Engineer: The surface our nanobody covers is a mostly helical patch on the GemA protein from Hyphomicrobiales, with aromatic and aliphatic side chains among charged ones.

The target sequence is: MTPKQIALIKVAKRQLGLTDDQYRALLLWAGGVESAKDLDAAGFERVMGYLTRLGFKSDWSKRTFGNRPGMASPKQVDLIRDLWRDYSGADDDAALGRWLERSYGVSSLRFLDAPAAQKAITGLRAMTRRKVARTA

The starting binder is: QVQLQESGGGLVQPGGSLRLSCAASGSTISSNFVGWYRQAPGKQREPVAISGSGLPPDYAEPVKGRFTISRDNAQNKVYLQMNSLKPEDTAVYYCWLYDTATSRASWGQGTQVTVSS

Here is the predicted structure of the unmutated complex.
């Protein structure tokens, strides 16, 4: 097992909110080991398969899209998702995509460039401020 | 100290069904992880089905949709319903328990399942 593979399993444990008992049982069940460092290649694939069936998403860049020149940065993508959740009450990518298309002409955060991402951040903050002032 | 005793194995024709049972003593199944492994001749023991506290049941791909794990907490028993059996399901089936209080796994003695025309 490489350090990267061990770290990935530990990230999955944290992301899924597994208790220590659930994590140890999973390692023994699917991996045949008591510690992730002792997994062989077949055990690693079985453990990762189980984690994926439980809902683990192994690549945070799918959520933030990574560093892409000229496009919204990972920080901008994360902030837009947070501001949308605060405004709308839900972490709903489809609803966010519909708002982006109406407001900025793109159907997804993936297609938002860096200048448009800054405008979206400013706009969402203003929308949330108006919503709070209306309900205050 | 944990003891697991399987029953319900036997000879069955392809397409048939069997229900394996596992009686546990020395530990309760309600708060623990329970499951079934199998070992075919000349092969390594492999996972089949697991049921665990707070997690959904999980199945090995070859048995998904045909096998169902269940438990009776009051009788402290674990079951494996095996439907649409195939010759490749022929193996010794082992009950397995992970005791969360001791962090130790235990195995049963195994029960033979033979699927043959």
């Amino acid at each position: 097992m490489t350090p990267k593979q061990i770290a990935l399993i530990k990230v999955a444990k944290r992301q899924l909110g597994l208790t220590d008992d659930q994590y140890r049982a999973l390692l023994l069940w699917a991996g045949g080991v008591e510690s992730a460092k002792d997994l062989d290649a077949a055990g690693f694939e079985r453990v990762m398969g189980y984690l994926t069936r439980l809902g683990f998403k192994s690549d945070w860049s799918k959520r933030t899209f990574g560093n892409r020149p000229g496009m919204a940065s990972p920080k901008q993508v994360d902030l837009i998702r947070d501001l949308w959740r605060d405004y709308s009450g839900a972490d709903d990518d489809a609803a966010l995509g519909r708002w982006l298309e109406r407001s900025y002409g793109v159907s997804s955060l993936r297609f938002l460039d860096a200048p448009a991402a800054q405008k979206a951040i400013t706009g969402l903050r203003a929308m949330t401020r108006r919503k709070v002032a209306r309900t205050a | 100290q944990v003891q697991l005793q399987e029953s319900g194995g036997g000879l069955v024709q392809p397409g048939g069904s069997l229900r394996l049972s596992c009686a546990a003593s020395g530990s309760t199944i309600s708060s623990n992880f329970v499951g079934w492994y199998r070992q075919a001749p000349g092969k390594q023991r492999e996972p089949v089905a697991i049921s665990g506290s707070g997690l959904p049941p999980d199945y090995a791909e070859p048995v998904k949709g045909r096998f169902t794990i269940s438990r009776d907490n009051a009788q402290n028993k674990v079951y494996l319903q095996m439907n649409s059996l195939k010759p490749e399901d022929t193996a010794v089936y082992y009950c397995w328990l992970y005791d969360t209080a001791t962090s130790r796994a235990s195995w049963g003695q195994g029960t033979q399942v033979t699927v043959s025309s």

Analyst: All structures and outcomes here are computed predictions, without experimental testing. Numbering runs sequentially along each chain and follows no antibody scheme. Each design is compared with the parent sequence, meaning the best one so far.

Engineer: In CDR3, binder Y98 rests against target A25 and L28. What does Y98->W do?

Analyst: The modelled interaction gets much weaker, and no reliable pose emerges. Tryptophan's double ring may be too bulky to lie against this helix as tyrosine does.

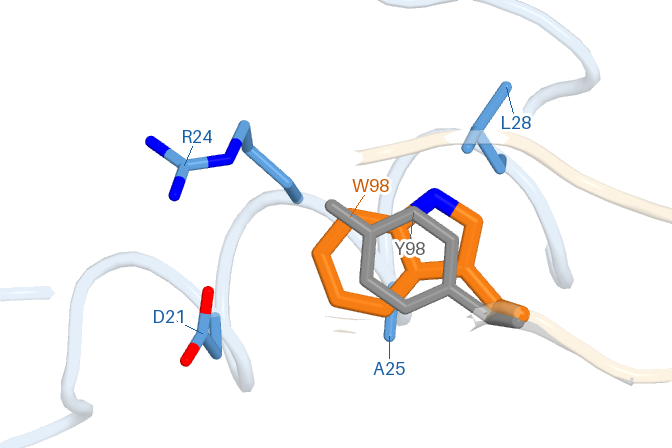
Y98->W beside target D21, R24, A25 and L28, with the old side chain gray, the new one orange and target residues blue. Here and below, any dashes link polar atoms that lie close in one sampled model; only those that persist from model to model count as bonds in the text.

Engineer: And Y98->T, facing the same target residues?

Analyst: This also greatly weakens the modelled interaction, leaving the binder's placement uncertain. Threonine probably cannot reach as far, so the two swaps suggest a site suited to tyrosine's size and shape.

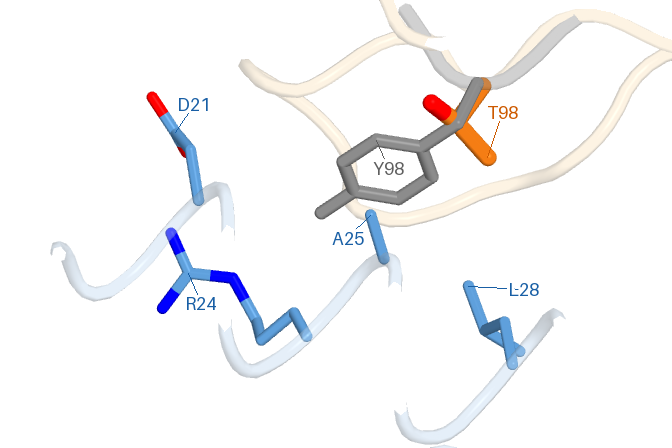
Y98->T with target D21, R24, A25 and L28.

Engineer: Binder D58, in CDR2, touches target Y50 and forms a salt bridge with target R53. How does D58->G fare?

Analyst: The modelled interaction gets stronger, and this becomes the parent sequence. Glycine only grazes target W29, Y50 and R53, but backbone hydrogen bonds appear from binder A49 to target W29 and from binder P56 to target Y50. Binder P56 also reaches target M71, while binder I50 leaves target Y50. Removing the side chain may let the loop settle differently, outweighing the lost salt bridge.

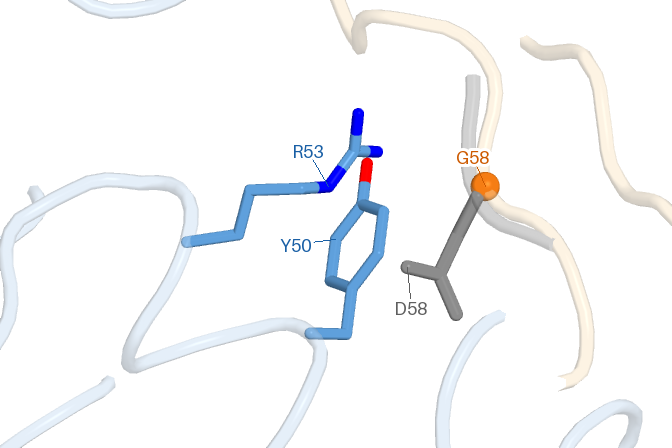
D58->G near target Y50 and R53.

Engineer: Besides that hydrogen bond, binder P56 in CDR2 now contacts target L54, M71 and F111. What about P56->M?

Analyst: It gives a weaker modelled interaction. Methionine keeps the backbone bond and touches target R53 and L54, but loses M71 and F111. Binder P57 also loses a backbone bond to target R53. A long, flexible side chain may fit this turn poorly.

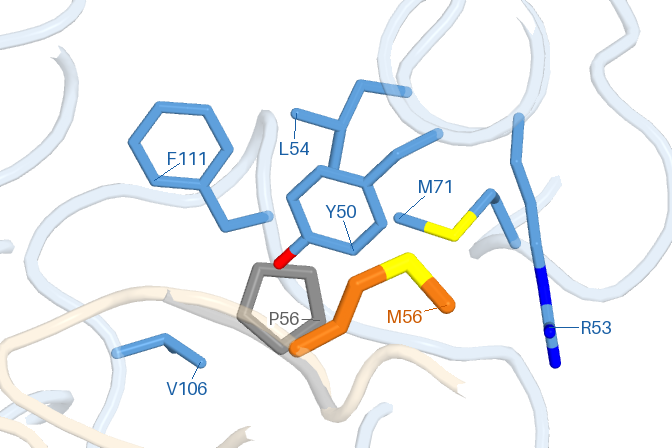
P56->M among target Y50, R53, L54, M71 and F111.

Engineer: Next door, binder L55 lies against target Q22 and F111. What happens with L55->G?

Analyst: The modelled interaction becomes far weaker, with no dependable pose. Glycine removes the leucine's packing surface and frees the backbone, and either effect could be responsible.

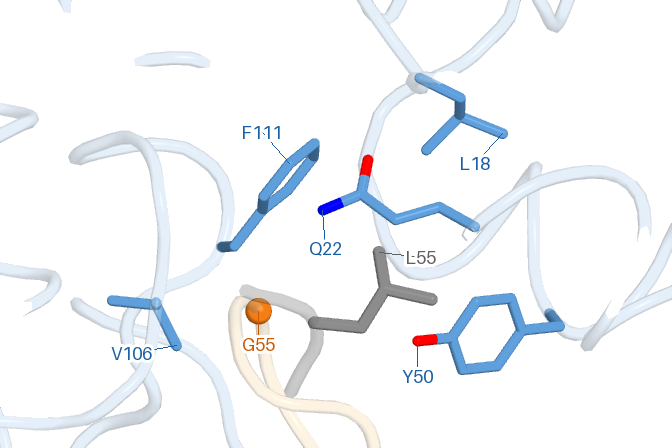
L55->G with target L18, Q22, Y50, V106 and F111.

Engineer: In CDR1, binder F33 covers target D21, Q22 and A25. How does F33->L compare?

Analyst: That swap weakens the modelled interaction. Leucine retains only target A25, suggesting that a flat ring spans this stretch better than a branched chain.

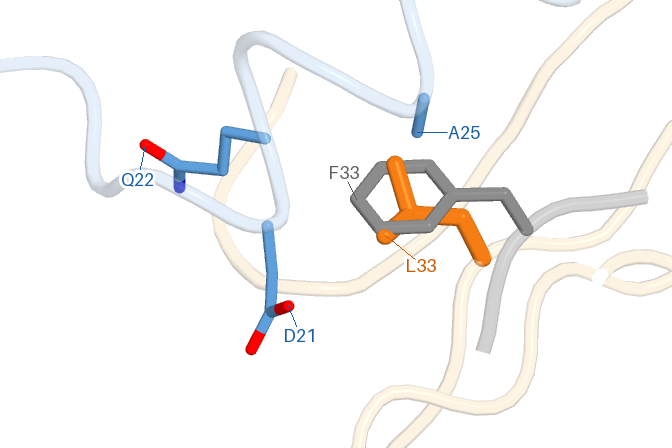
F33->L facing target D21, Q22 and A25.

Engineer: Back at binder P56, against target L54, M71 and F111, what does P56->F give?

Analyst: The modelled interaction comes out weaker. The backbone bond to target Y50 survives, but the packing goes, as do binder G54's backbone bonds to target G105 and S107. The large ring probably displaces the neighbouring part of the loop.

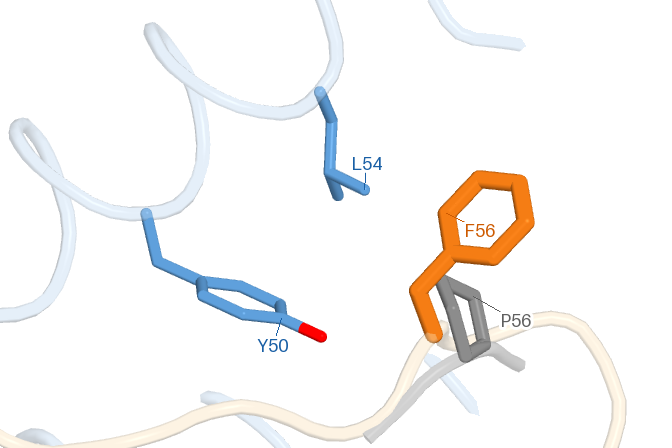
P56->F beside target Y50 and L54.

Engineer: In the parent sequence, binder G54 in CDR2 makes those bonds to the backbone of target G105 and S107. What about G54->F?

Analyst: Here the modelled interaction gets weaker. Phenylalanine touches target E101, G105, V106 and S107, and binder P47 gains target A30, but the bond to target G105 is lost. The added contact may not repay a disturbed backbone fit.

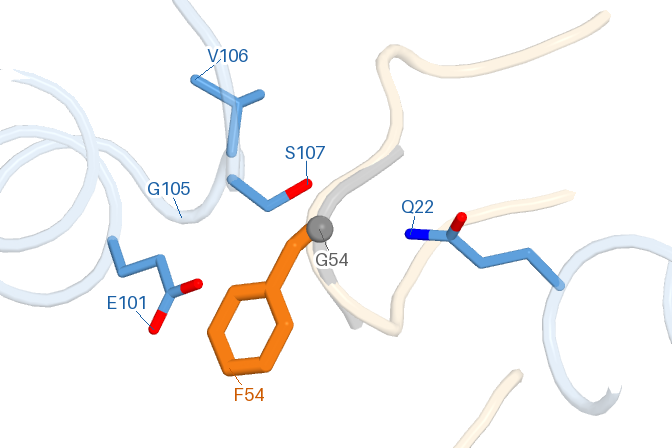
G54->F with target Q22, E101, G105, V106 and S107.

Engineer: What if binder F33, over target D21, Q22 and A25, takes the swap F33->H?

Analyst: The modelled interaction strengthens, so H33 joins G58 in the parent sequence. Histidine keeps all three contacts and adds a hydrogen bond to target D21. It seems to preserve the flat shape while better suiting these polar neighbours.

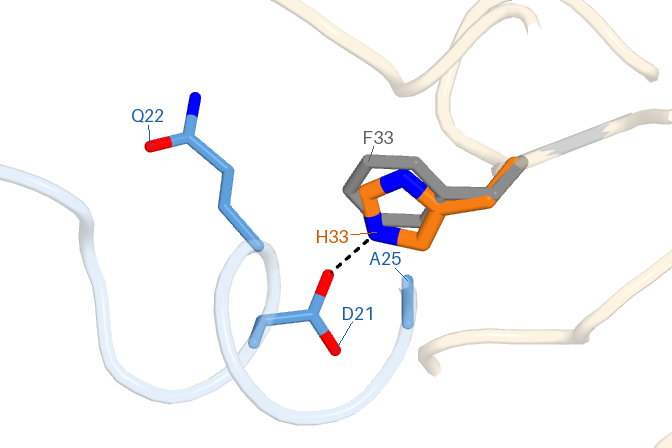
F33->H facing target D21, Q22 and A25.

Engineer: Binder G52, in CDR2, has no consistent contact with the target. What does G52->L do?

Analyst: It makes the modelled interaction stronger and is carried forward. Leucine settles against target A25 and Y50, plausibly filling hydrophobic space that glycine leaves empty.

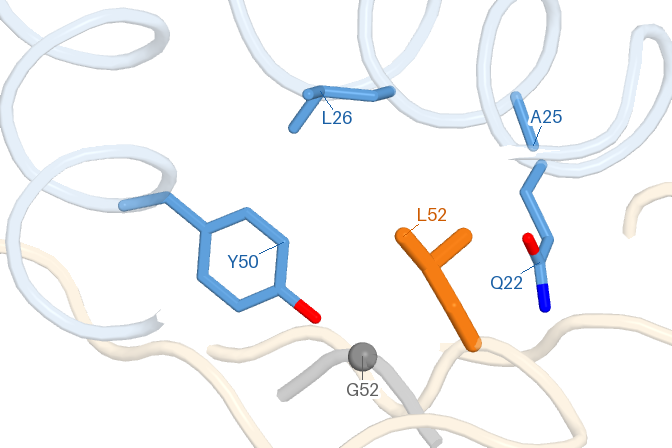
G52->L among target Q22, A25, L26 and Y50.

Engineer: In this parent sequence, binder P56 touches target L54 and bonds through its backbone to target Y50. And P56->N?

Analyst: The modelled interaction is about the same, so proline stays. Asparagine keeps the bond but loses target L54, while binder K64 meets target R53. Compact residues may fit here more easily than methionine or phenylalanine, though those swaps have a different parent sequence.

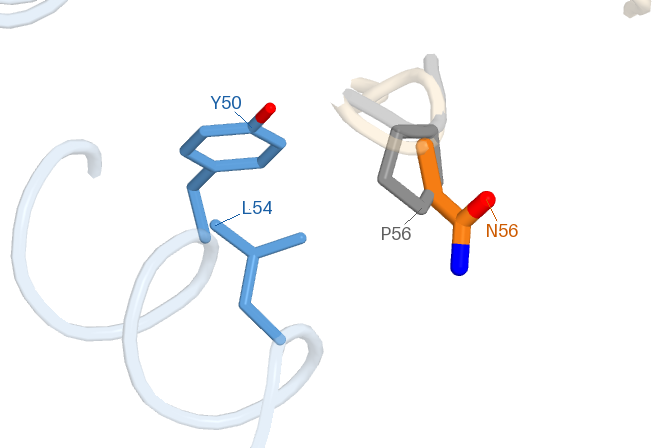
P56->N beside target Y50 and L54.

Engineer: Binder I50, also in CDR2, sits against target W29. How does the I50->F design fare?

Analyst: Its modelled interaction is much weaker. The ring touches target L26, W29 and Y50, but binder L52 loses its contact with target Y50. The two binder side chains may be competing for limited room.

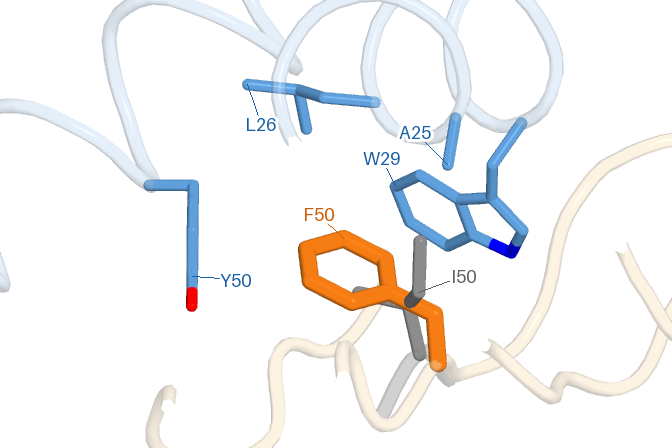
I50->F with target A25, L26, W29 and Y50.

Engineer: Binder H33 lies across target D21, Q22 and A25. What follows from H33->D?

Analyst: The modelled interaction weakens sharply. The binder adopts another pose, where aspartate hydrogen bonds to target Q22 and Y50 and leans on the latter. Losing the ring and bringing negative charge near target D21 probably both disfavor the earlier arrangement.

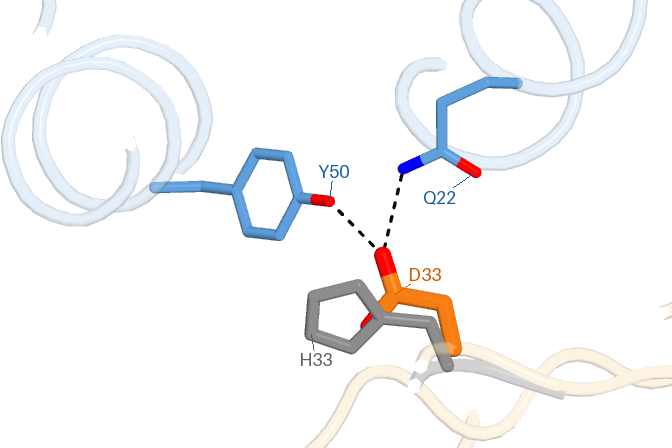
H33->D with target Q22 and Y50.

Engineer: In CDR3, binder T100 touches target D21. What about T100->L?

Analyst: The modelled interaction holds roughly steady, and threonine remains. Leucine touches the same aspartate, which presumably offers little to a larger hydrophobic group.

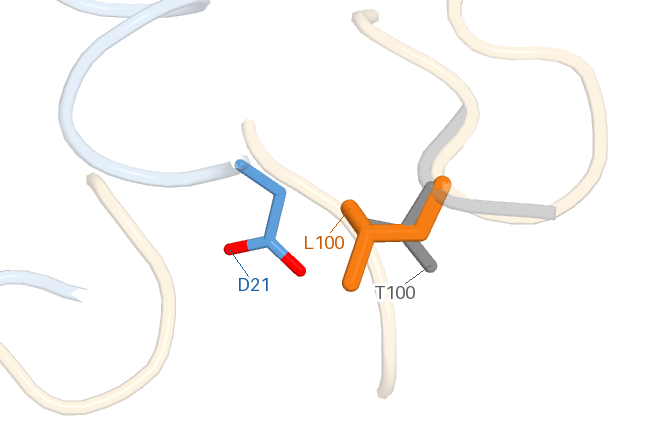
T100->L next to target D21.

Engineer: And T100->R, at that same contact?

Analyst: Again the modelled interaction is essentially unchanged, so the swap is not kept. Arginine keeps the contact and adds a salt bridge to target D21. The cost of shedding water and ordering a long side chain may cancel the attraction.

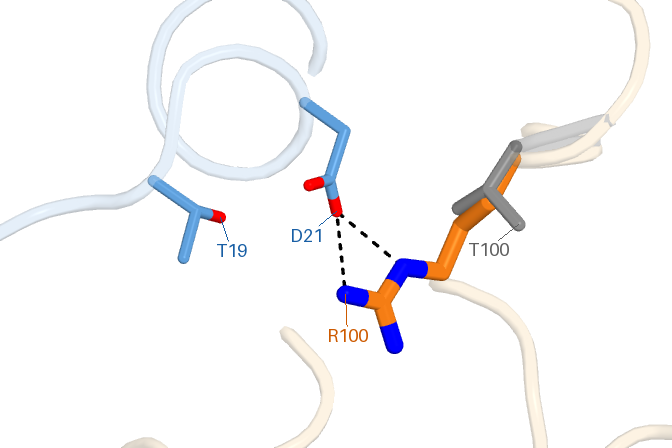
T100->R near target T19 and D21.

Engineer: Binder S53, in CDR2, hydrogen bonds through its backbone to target Q22. What does S53->T change?

Analyst: It leaves the modelled interaction about level, and serine stays. The bond persists, and binder L55 picks up target L54. A backbone contact probably depends little on an extra methyl group.

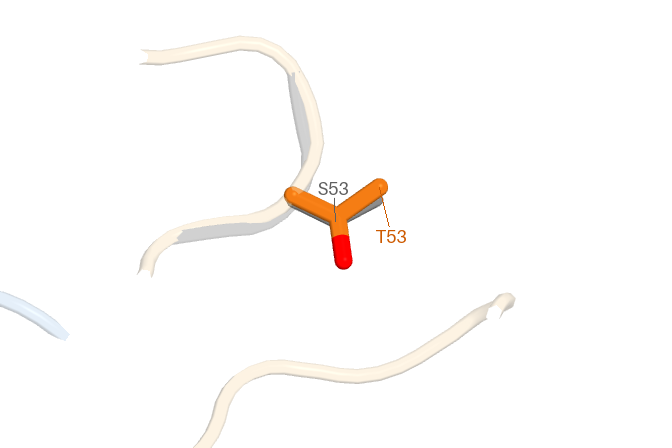
A close-up of S53->T on the binder.

Engineer: Which design is best overall?

Analyst: The one carrying F33->H/G52->L/D58->G. Its modelled interaction is far stronger than the starting binder's, and its interface is predicted with confidence.

Its sequence is: QVQLQESGGGLVQPGGSLRLSCAASGSTISSNHVGWYRQAPGKQREPVAISLSGLPPGYAEPVKGRFTISRDNAQNKVYLQMNSLKPEDTAVYYCWLYDTATSRASWGQGTQVTVSS

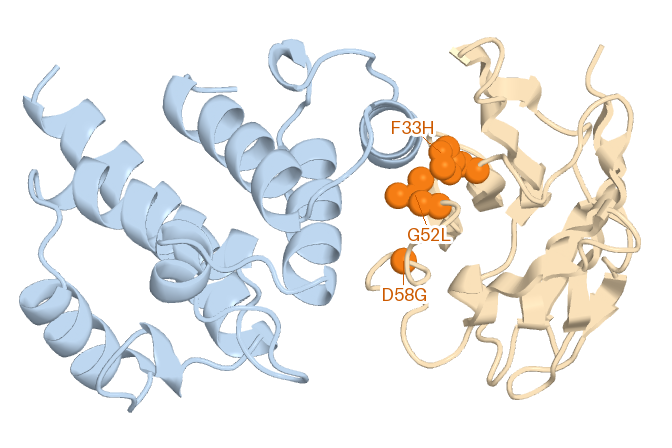
The final complex, with the target pale blue, the binder pale orange and side chains that differ from the start as orange spheres.

Engineer: So what does this target want from a binder?

Analyst: The predictions favor close packing around target A25, L28, W29 and Y50. Binder Y37, P47, A49 and W96 gather around target W29, although no swap probes them. Among the binder positions varied, the preferences are tyrosine at 98, isoleucine at 50, leucine at 52 and 55, and a flat ring at 33. Histidine does best there, though its hydrogen bond to target D21 does not persist in the final model.

CDR2 also makes backbone hydrogen bonds to target Q22 and Y50, and the predictions favor glycine at binder positions 54 and 58, with a compact residue at 56. They disfavor extra bulk at binder 50, 54, 56 and 98, trimming 55 or 98, and aspartate at 33. Salt bridges appear to count for less than fit: the modelled interaction strengthens without the one at binder 58 and gains nothing clear from one at binder 100.